# Side-chain swaps in a nanobody against a Flavobacteriales antibiotic biosynthesis monooxygenase

Target monooxygenase: MLLRVVKMEFHPSNVKAFDSLFDRIHARIESMPGCHQVLLLHGQGVGAVRTTLSWWEDEIDLEAYRKSELFGEIWPKTKALFSAPPVAWSSAWPESEPFQVLNEG

Starting nanobody: QVQLQESGGGLVQPGSSLRLSCAASGFDFDDYYMHWVRQAPGKGPEWVSIINRDGDVTNYATSVKGRFSISRDNPSKTLYLQMNSLRPEDSAVYYCARGLRGVVSYRNLALLDYRGQGTQVTVSS

This is the structural model for those sequences.
């Protein structure tokens, strides 16, 4: 499994616009083929930083997302809100599932 | 002292409707994404629905989409689940749950930090 990390910095006046955009598109990203989960993290003590974590079955699935109509719709809108260039990388994820803490009944 | 208290469950026939309520106290309700989760006997917990802080964005598990509606009233610190066209497979204990502050997650039960005692919904002919 693949973990994709994207750290984004926004102008402080734009961070609410990003949060609203992300709320509207979160489920659509998670519905992409091979996407297992998407998390949005708020920066601790740095209120205009947002980090997405997304888990993909394979690098092929992440590449297909990045070439998708959905990505083409959301990325330009997101880029317009940045105060600095984003930082992104991918890592191998050694589990067959995303991060989760479950109690089984 | 975070408290979440569900109510409105009961025994109903297939095709009936129920409205669940969740009274929240001890935290700033308006700042949190809220969820409904259910657990049927002998099964693991199942995520049902999410609502954002302002209440204008919602999402649902595929099994309930089109039949269930989540809403919130921030002034009264209350979360709701309207359940229509109820089926026997909807029978479960229903919990309202709070998402972790500073983490936006959809369907990940591990990222819910508090839940209530639950309310029983039984759909039986």
């Amino acid at each position: 499994m693949l973990l994709r990390v994207v750290k984004m910095e926004f102008h402080p006046s734009n961070v609410k616009a990003f949060d609203s955009l992300f709320d509207r598109i979160h489920a659509r990203i998670e519905s992409m083929p091979g996407c297992h989960q998407v998390l949005l993290l708020h920066g601790q003590g740095v209120g205009a930083v947002r980090t997405t974590l997304s888990w993909w079955e394979d690098e092929i699935d992440l590449e297909a997302y990045r070439k998708s109509e959905l990505f083409g719709e959301i990325w330009p809108k997101t880029k317009a809100l940045f105060s600095a260039p984003p930082v992104a990388w991918s890592s191998a994820w050694p589990e067959s599932e995303p991060f989760q803490v479950l109690n089984e009944g | 002292q975070v408290q979440l208290q569900e109510s409105g469950g009961g025994l109903v026939q297939p095709g009936s409707s129920l409205r669940l309520s969740c009274a929240a106290s001890g935290f700033d309700f308006d700042d949190y994404y809220m969820h409904w989760v259910r657990q049927a006997p002998g099964k693991g917990p199942e995520w049902v629905s999410i609502i954002n802080r302002d209440g204008d964005v919602t999402n649902y598990a595929t099994s309930v989409k089109g039949r269930f509606s989540i809403s919130r009233d921030n002034p009264s610190k209350t979360l709701y689940l309207q359940m229509n066209s109820l089926r026997p497979e909807d029978s479960a204990v229903y919990y309202c749950a709070r998402g972790l502050r500073g983490v936006v997650s959809y369907r990940n039960l591990a990222l819910l930090d508090y839940r209530g005692q639950g309310t029983q919904v039984t759909v039986s002919s």

The site spans a helical face and the strands beside it. On the helical side, the binder's CDR1 and CDR2 gather around target Asp23, while CDR3 reaches target His26, Ala27 and Glu30. CDR3 also runs along the target strand from Gln37 to His42, pairing with its backbone and covering its leucines.

Nothing here is measured in a lab: structures and outcomes alike are computed predictions. Numbering is sequential along each chain and follows no antibody scheme. Each candidate is built on, and compared with, the best design so far, called the parent.

## Arg53Tyr and Val57His

Once Arg53Tyr and Val57His are made in CDR2, the binder is predicted to grip the target more loosely than the parent does. Arg53 only grazes target Asp19, whereas Tyr53 rests against target His42. His57 keeps valine's contacts with target Asp23 and Arg24 and adds Ser20, but binder Tyr106 loses touch with target Ala27. Removing a positive charge near an aspartate may contribute, though the two swaps cannot be separated. The parent stays.

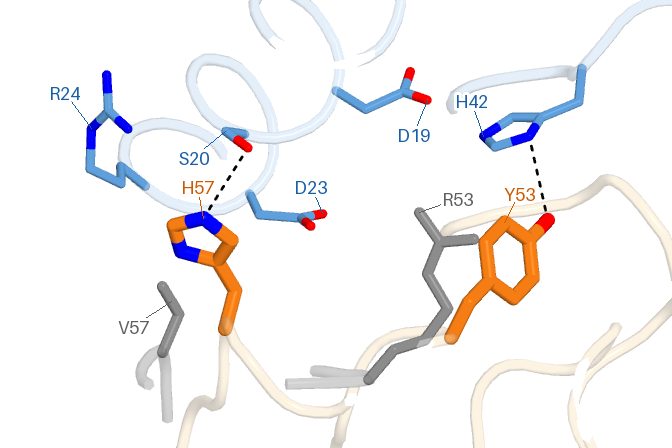
Arg53Tyr and Val57His, with old side chains in gray, new ones in orange, and target Asp19, Ser20, Asp23, Arg24 and His42 in blue. Only one of the repeated predictions is pictured each time, with dashes for its possible hydrogen bonds; some don't hold up in repeat predictions, and the text doesn't count them.

## Tyr33Phe and Arg53Asn

The candidate with Tyr33Phe and Arg53Asn shows a large loss in predicted affinity. It has no reliable modelled position on the target, so only the parent's contacts offer clues. There, Tyr33 in CDR1 lies against target Asp23 and hydrogen-bonds to it. Phenylalanine lacks the hydroxyl for that bond, and Asn53 removes the charge near target Asp19. Either could matter, and neither is kept.

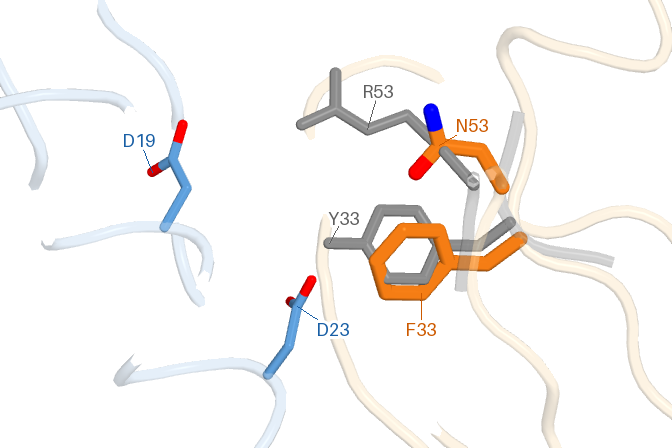
Tyr33Phe and Arg53Asn beside target Asp19 and Asp23.

## Tyr106Ile

Against the parent, Tyr106Ile is predicted to win on binding. Tyr106 in CDR3 lies across target His26, Ala27 and Glu30, while isoleucine touches only His26 and Ala27. No new contact explains the gain, but a compact aliphatic side chain may fit this helix surface better than a broad ring. This candidate becomes the parent.

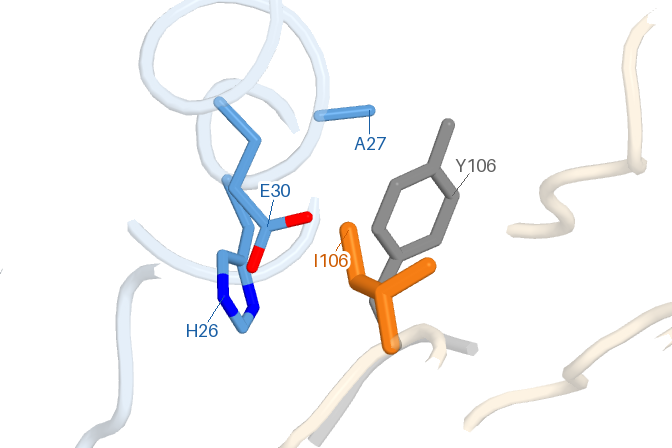
Tyr106Ile beside target His26, Ala27 and Glu30.

## Val57Gln and Arg107Asn

Val57Gln and Arg107Asn, applied together, yield a much looser binder in the prediction. Gln57 meets target Asp23 and Arg24 as valine does. In CDR3, however, Arg107 forms a salt bridge with target Glu30, and the shorter, neutral asparagine finds no lasting partner. The missing bridge is the likelier cause, although it is not tested alone. A new contact between binder Leu111 and target Phe99 does not compensate, and the parent stands.

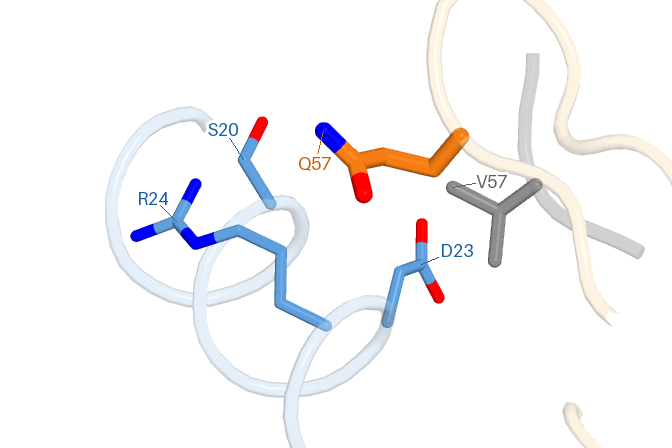
Val57Gln beside target Ser20, Asp23 and Arg24.

## Asn59Ile and Arg107Trp

The form carrying Asn59Ile and Arg107Trp is expected to grip the target far less tightly, and its placement is uncertain. In the parent, Asn59 of CDR2 just brushes target Asp23 and Ala27. Tryptophan at 107 is bulky and cannot pair by charge with target Glu30. Both replacements of Arg107 thus accompany large losses, which suggests that the charge matters. Both swaps are dropped.

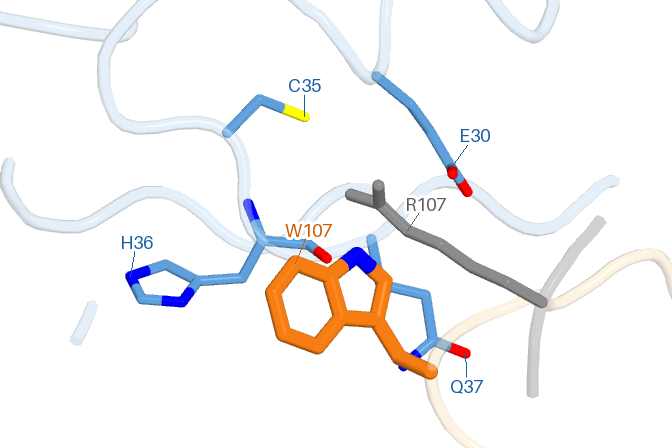
Arg107Trp laid onto the parent's pose, with target Glu30, Cys35, His36 and Gln37.

## Gly102Leu and Leu109Val

Evaluated together, the CDR3 swaps Gly102Leu and Leu109Val help predicted binding. Leu102 keeps glycine's backbone hydrogen bond to target His42 and adds a side chain that leans on the same histidine. Leu109 only skims target Val101, and Val109 makes no consistent contact. Nearby, binder Leu111 gains target Phe99. Extra packing around an existing backbone bond is a plausible benefit, but the credit belongs to the pair. Both swaps pass into the new parent.

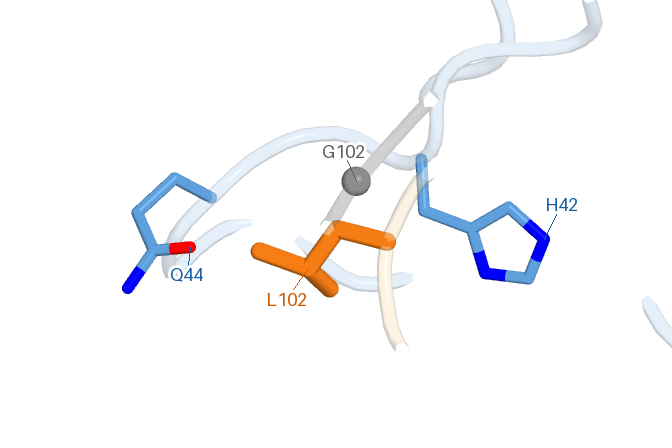
Gly102Leu beside target His42 and Gln44.

## Tyr33Thr and Val57Leu

With Tyr33Thr and Val57Leu in place, the binder is predicted to hold the target far more loosely than the parent does. No dependable complex emerges. Threonine has a hydroxyl but is probably too short to reach target Asp23 as tyrosine does, and leucine may crowd the spot where Val57 meets target Asp23 and Arg24. The parent is unchanged.

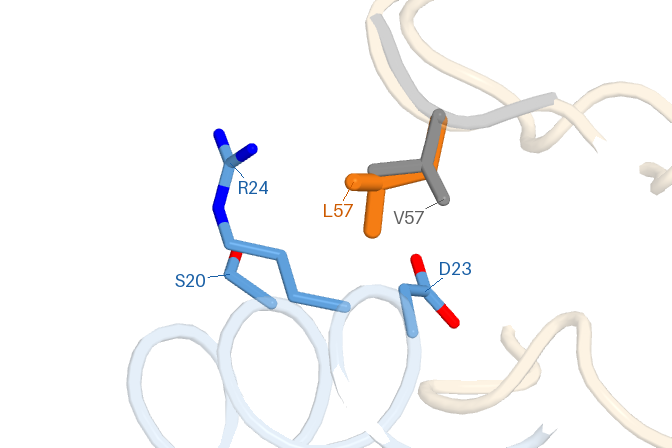
Val57Leu laid onto the parent's pose, with target Ser20, Asp23 and Arg24.

## Leu102Gly and Val104Ile

For Leu102Gly with Val104Ile, the computed result is a large loss in affinity. Gly102 retains the backbone bond to target His42 but gives up the side-chain packing. Val104 in CDR3 bonds to the backbone of target Leu40 and nestles against Leu40 and His42. Ile104 touches target Phe22, His26 and Leu40, and the backbone bond is gone. Each swap appears to weaken the hold on the strand, and neither is kept.

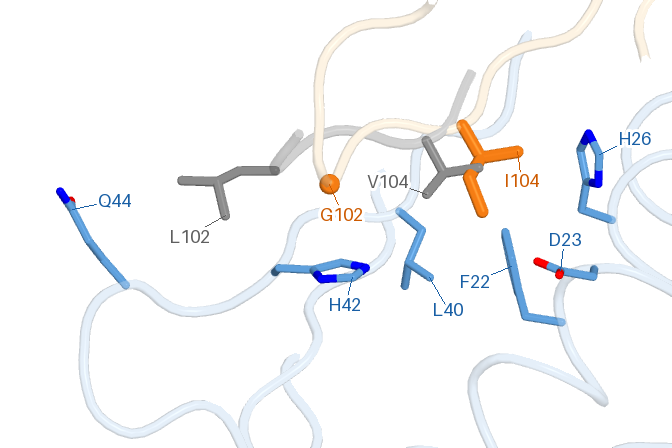
Val104Ile and Leu102Gly among target Phe22, Asp23, His26, Leu40, His42 and Gln44.

## Asn59Val and Val103Leu

Against the parent, Asn59Val with Val103Leu is predicted to lose heavily on binding. The candidate cannot be placed with confidence. In the parent, Asn59 hardly reaches target Ala27, while Val103 sits on target Leu41, between the CDR3 residues that pair with the target backbone. Leucine is longer and favors strand geometry less than valine, so it may disturb that pairing, though Val59 could also contribute. The parent stays.

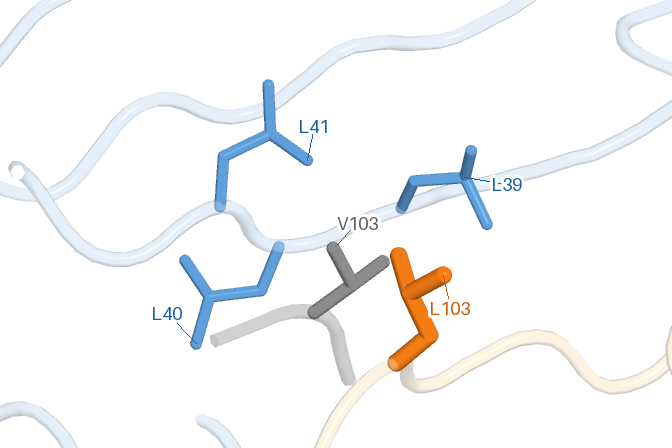
Val103Leu beside target Leu39, Leu40 and Leu41.

## Val57Asp and Ala110Leu

Applying Val57Asp and Ala110Leu yields a far weaker predicted binder, with no trustworthy pose. Aspartate at 57 could in principle pair with target Arg24, but it also brings a negative charge next to target Asp23. Ala110 in CDR3 already touches target Val101 with only a methyl group, so leucine may lack room. Neither swap is carried forward.

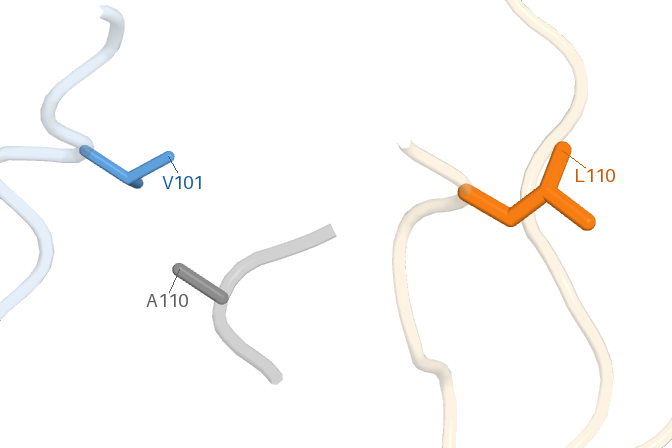
Ala110Leu laid onto the parent's pose, with target Val101.

## Val57Trp

The Val57Trp form of the binder grips much less tightly in the prediction. Tryptophan still lies against target Asp23 and Arg24, and even adds a hydrogen bond to the Asp23 backbone. Elsewhere, the parent's salt bridge from binder Arg53 to target Asp19 disappears, as does the hydrogen bond from binder Asn108 to target Gln37. Target Val101 loses binder Ala110 and meets Leu111 instead. The large ring seems to gain its local bond by unsettling the wider interface, and Val57 is retained.

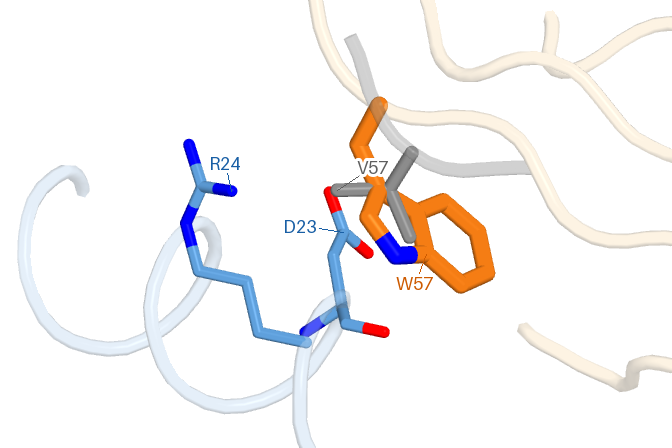
Val57Trp beside target Asp23 and Arg24.

## Leu111Glu

Evaluated alone, Leu111Glu badly hurts computed binding and leaves the binder without a well-defined position. Leu111 in CDR3 covers target Leu39 and Phe99, a hydrophobic patch. Glutamate would have to shed water to sit there, and neither residue can balance its charge, which probably explains the loss. Leu111 stays.

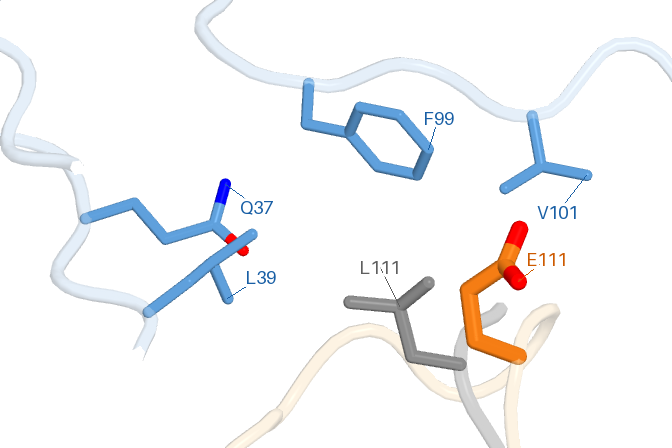
Leu111Glu laid onto the parent's pose, with target Gln37, Leu39, Phe99 and Val101.

## Val104Met and Ile106Gln

Once Val104Met and Ile106Gln are made, the modelled grip is far looser than the parent's. Met104 keeps the backbone bond to target Leu40, but its packing moves from target Leu40 and His42 to Phe22, Asp23 and His26. Gln106 holds target His26 and loses Ala27.

The whole binder shifts. Its Leu100 now meets target Val101, and its Leu112 makes a backbone hydrogen bond to target Asn103. Meanwhile binder Arg53, Asn108 and Ala110 lose their links to target Asp19, Gln37 and Val101, respectively. Like isoleucine, methionine at 104 reaches toward the helix, hinting that larger side chains do not fit where valine sits, but Gln106 may share the blame. The parent stands.

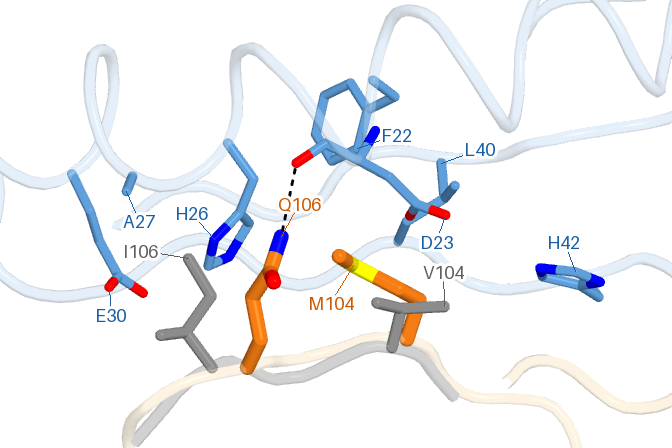
Val104Met and Ile106Gln among target Phe22, Asp23, His26, Ala27, Glu30, Leu40 and His42.

## Leu102Val and Ala110Gly

The candidate with Leu102Val and Ala110Gly shows a steep drop in predicted affinity, and no convincing bound arrangement. Valine may be too short to cover target His42 as leucine does. Glycine removes the methyl group that meets target Val101 and may make the loop more flexible. Their shares of the loss are unknown, and both are dropped.

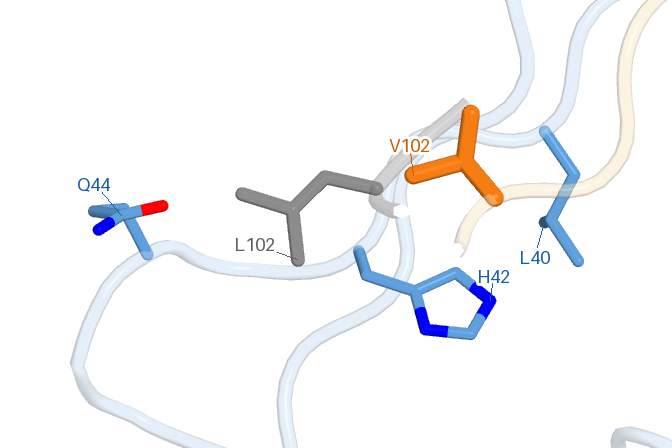
Leu102Val laid onto the parent's pose, with target Leu40, His42 and Gln44.

## Val103Ile

Against the parent, Val103Ile is expected to lose on binding by a wide margin. Isoleucine keeps valine's contact with target Leu41 and adds Leu39, so the contacts do not explain the result. Both side chains are hydrophobic and beta-branched, which leaves a tight limit on size as one possible reading. Val103 stays.

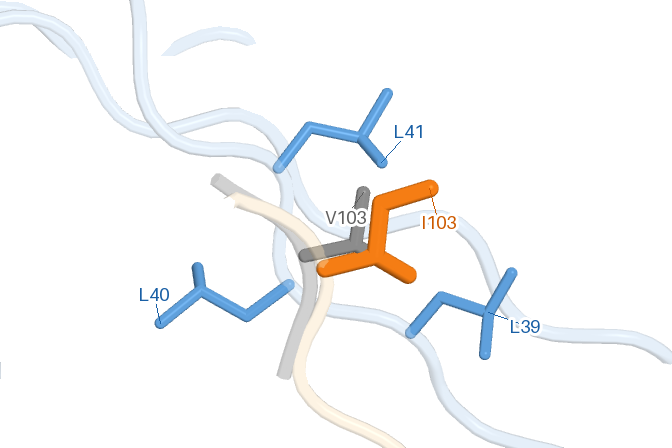
Val103Ile beside target Leu39, Leu40 and Leu41.

## Val103Thr and Ile106Phe

Val103Thr and Ile106Phe, applied to the parent, yield a much looser predicted binder whose pose is unresolved. Threonine is shaped like valine but would bring a hydroxyl against hydrophobic target Leu41. Phenylalanine returns a ring to the position facing target His26 and Ala27, where isoleucine outperforms tyrosine. Either could be costly, and the parent is unchanged.

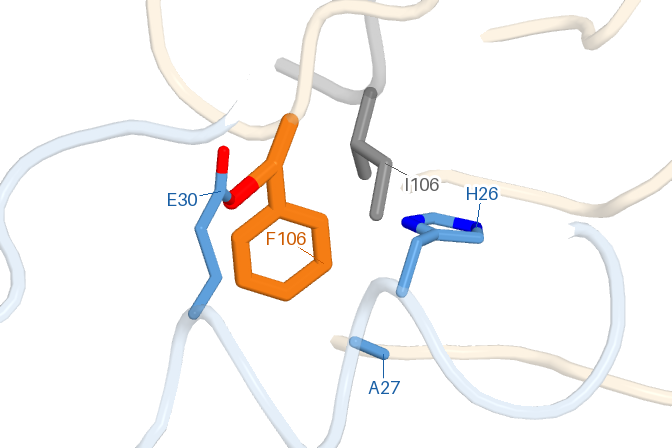
Ile106Phe beside target His26, Ala27 and Glu30.

## Arg101Tyr and Val103Thr

The form with Arg101Tyr and Val103Thr is predicted to grip far less tightly, again without a reliable pose. Binder Arg101 in CDR3 makes only glancing contact with target His42 and Gln44, so tyrosine has little to remove there. Thr103 is common to this candidate and the previous one, making it the stronger suspect, although it is never tested alone. Neither swap is kept.

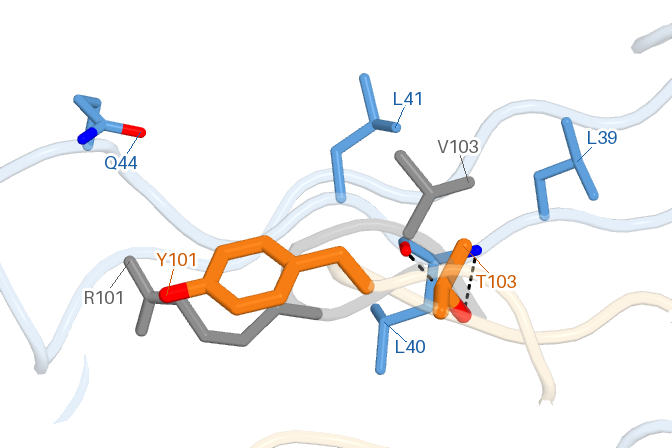
Val103Thr and Arg101Tyr beside target Leu39, Leu40, Leu41 and Gln44.

## The resulting design

The best design overall carries Gly102Leu, Tyr106Ile and Leu109Val, all in CDR3. Its predicted binding is far better than the starting nanobody's, and its interface is modelled with moderate confidence.

Final nanobody: QVQLQESGGGLVQPGSSLRLSCAASGFDFDDYYMHWVRQAPGKGPEWVSIINRDGDVTNYATSVKGRFSISRDNPSKTLYLQMNSLRPEDSAVYYCARGLRLVVSIRNVALLDYRGQGTQVTVSS

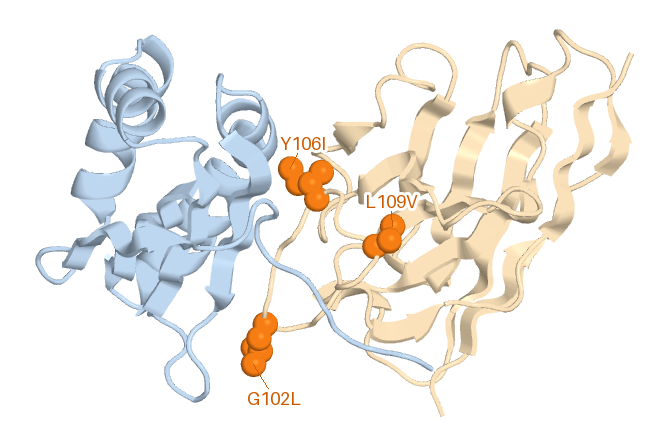
The whole final complex, with the target in pale blue, the binder in pale orange, and the side chains that differ from the start as orange spheres.

## What this target wants from a binder

Along the strand, the predictions favor a CDR3 that pairs backbone to backbone, binder 102 with target His42 and binder 104 with target Leu40. The preferred side chains are hydrophobic and closely sized: leucine at 102, and valine at both 103 and 104. Next to them, a small alanine at 110 meets target Val101, and leucine at 111 covers target Leu39 and Phe99.

On the helix, they favor compact aliphatic residues, with binder Ile106 over target His26 and Ala27 and binder Val57 against target Asp23 and Arg24. Polar partners complete the modelled interface. Binder Tyr33 and Asn52 hydrogen-bond to target Asp23, and binder Asn108 to target Gln37. Binder Arg53, Asp56 and Arg107 form salt bridges with target Asp19, Arg24 and Glu30, respectively.

The clearest things to avoid, each from a single swap, are a bulky ring at binder 57, a negative charge at 111, and even the small step up to isoleucine at 103. Paired swaps also argue, less directly, against replacing Tyr33 or Arg107, enlarging Val104, resizing Ala110 or making 103 polar. An added contact is not enough on its own: the predictions favor packing that leaves the backbone pairing and the surrounding polar links intact.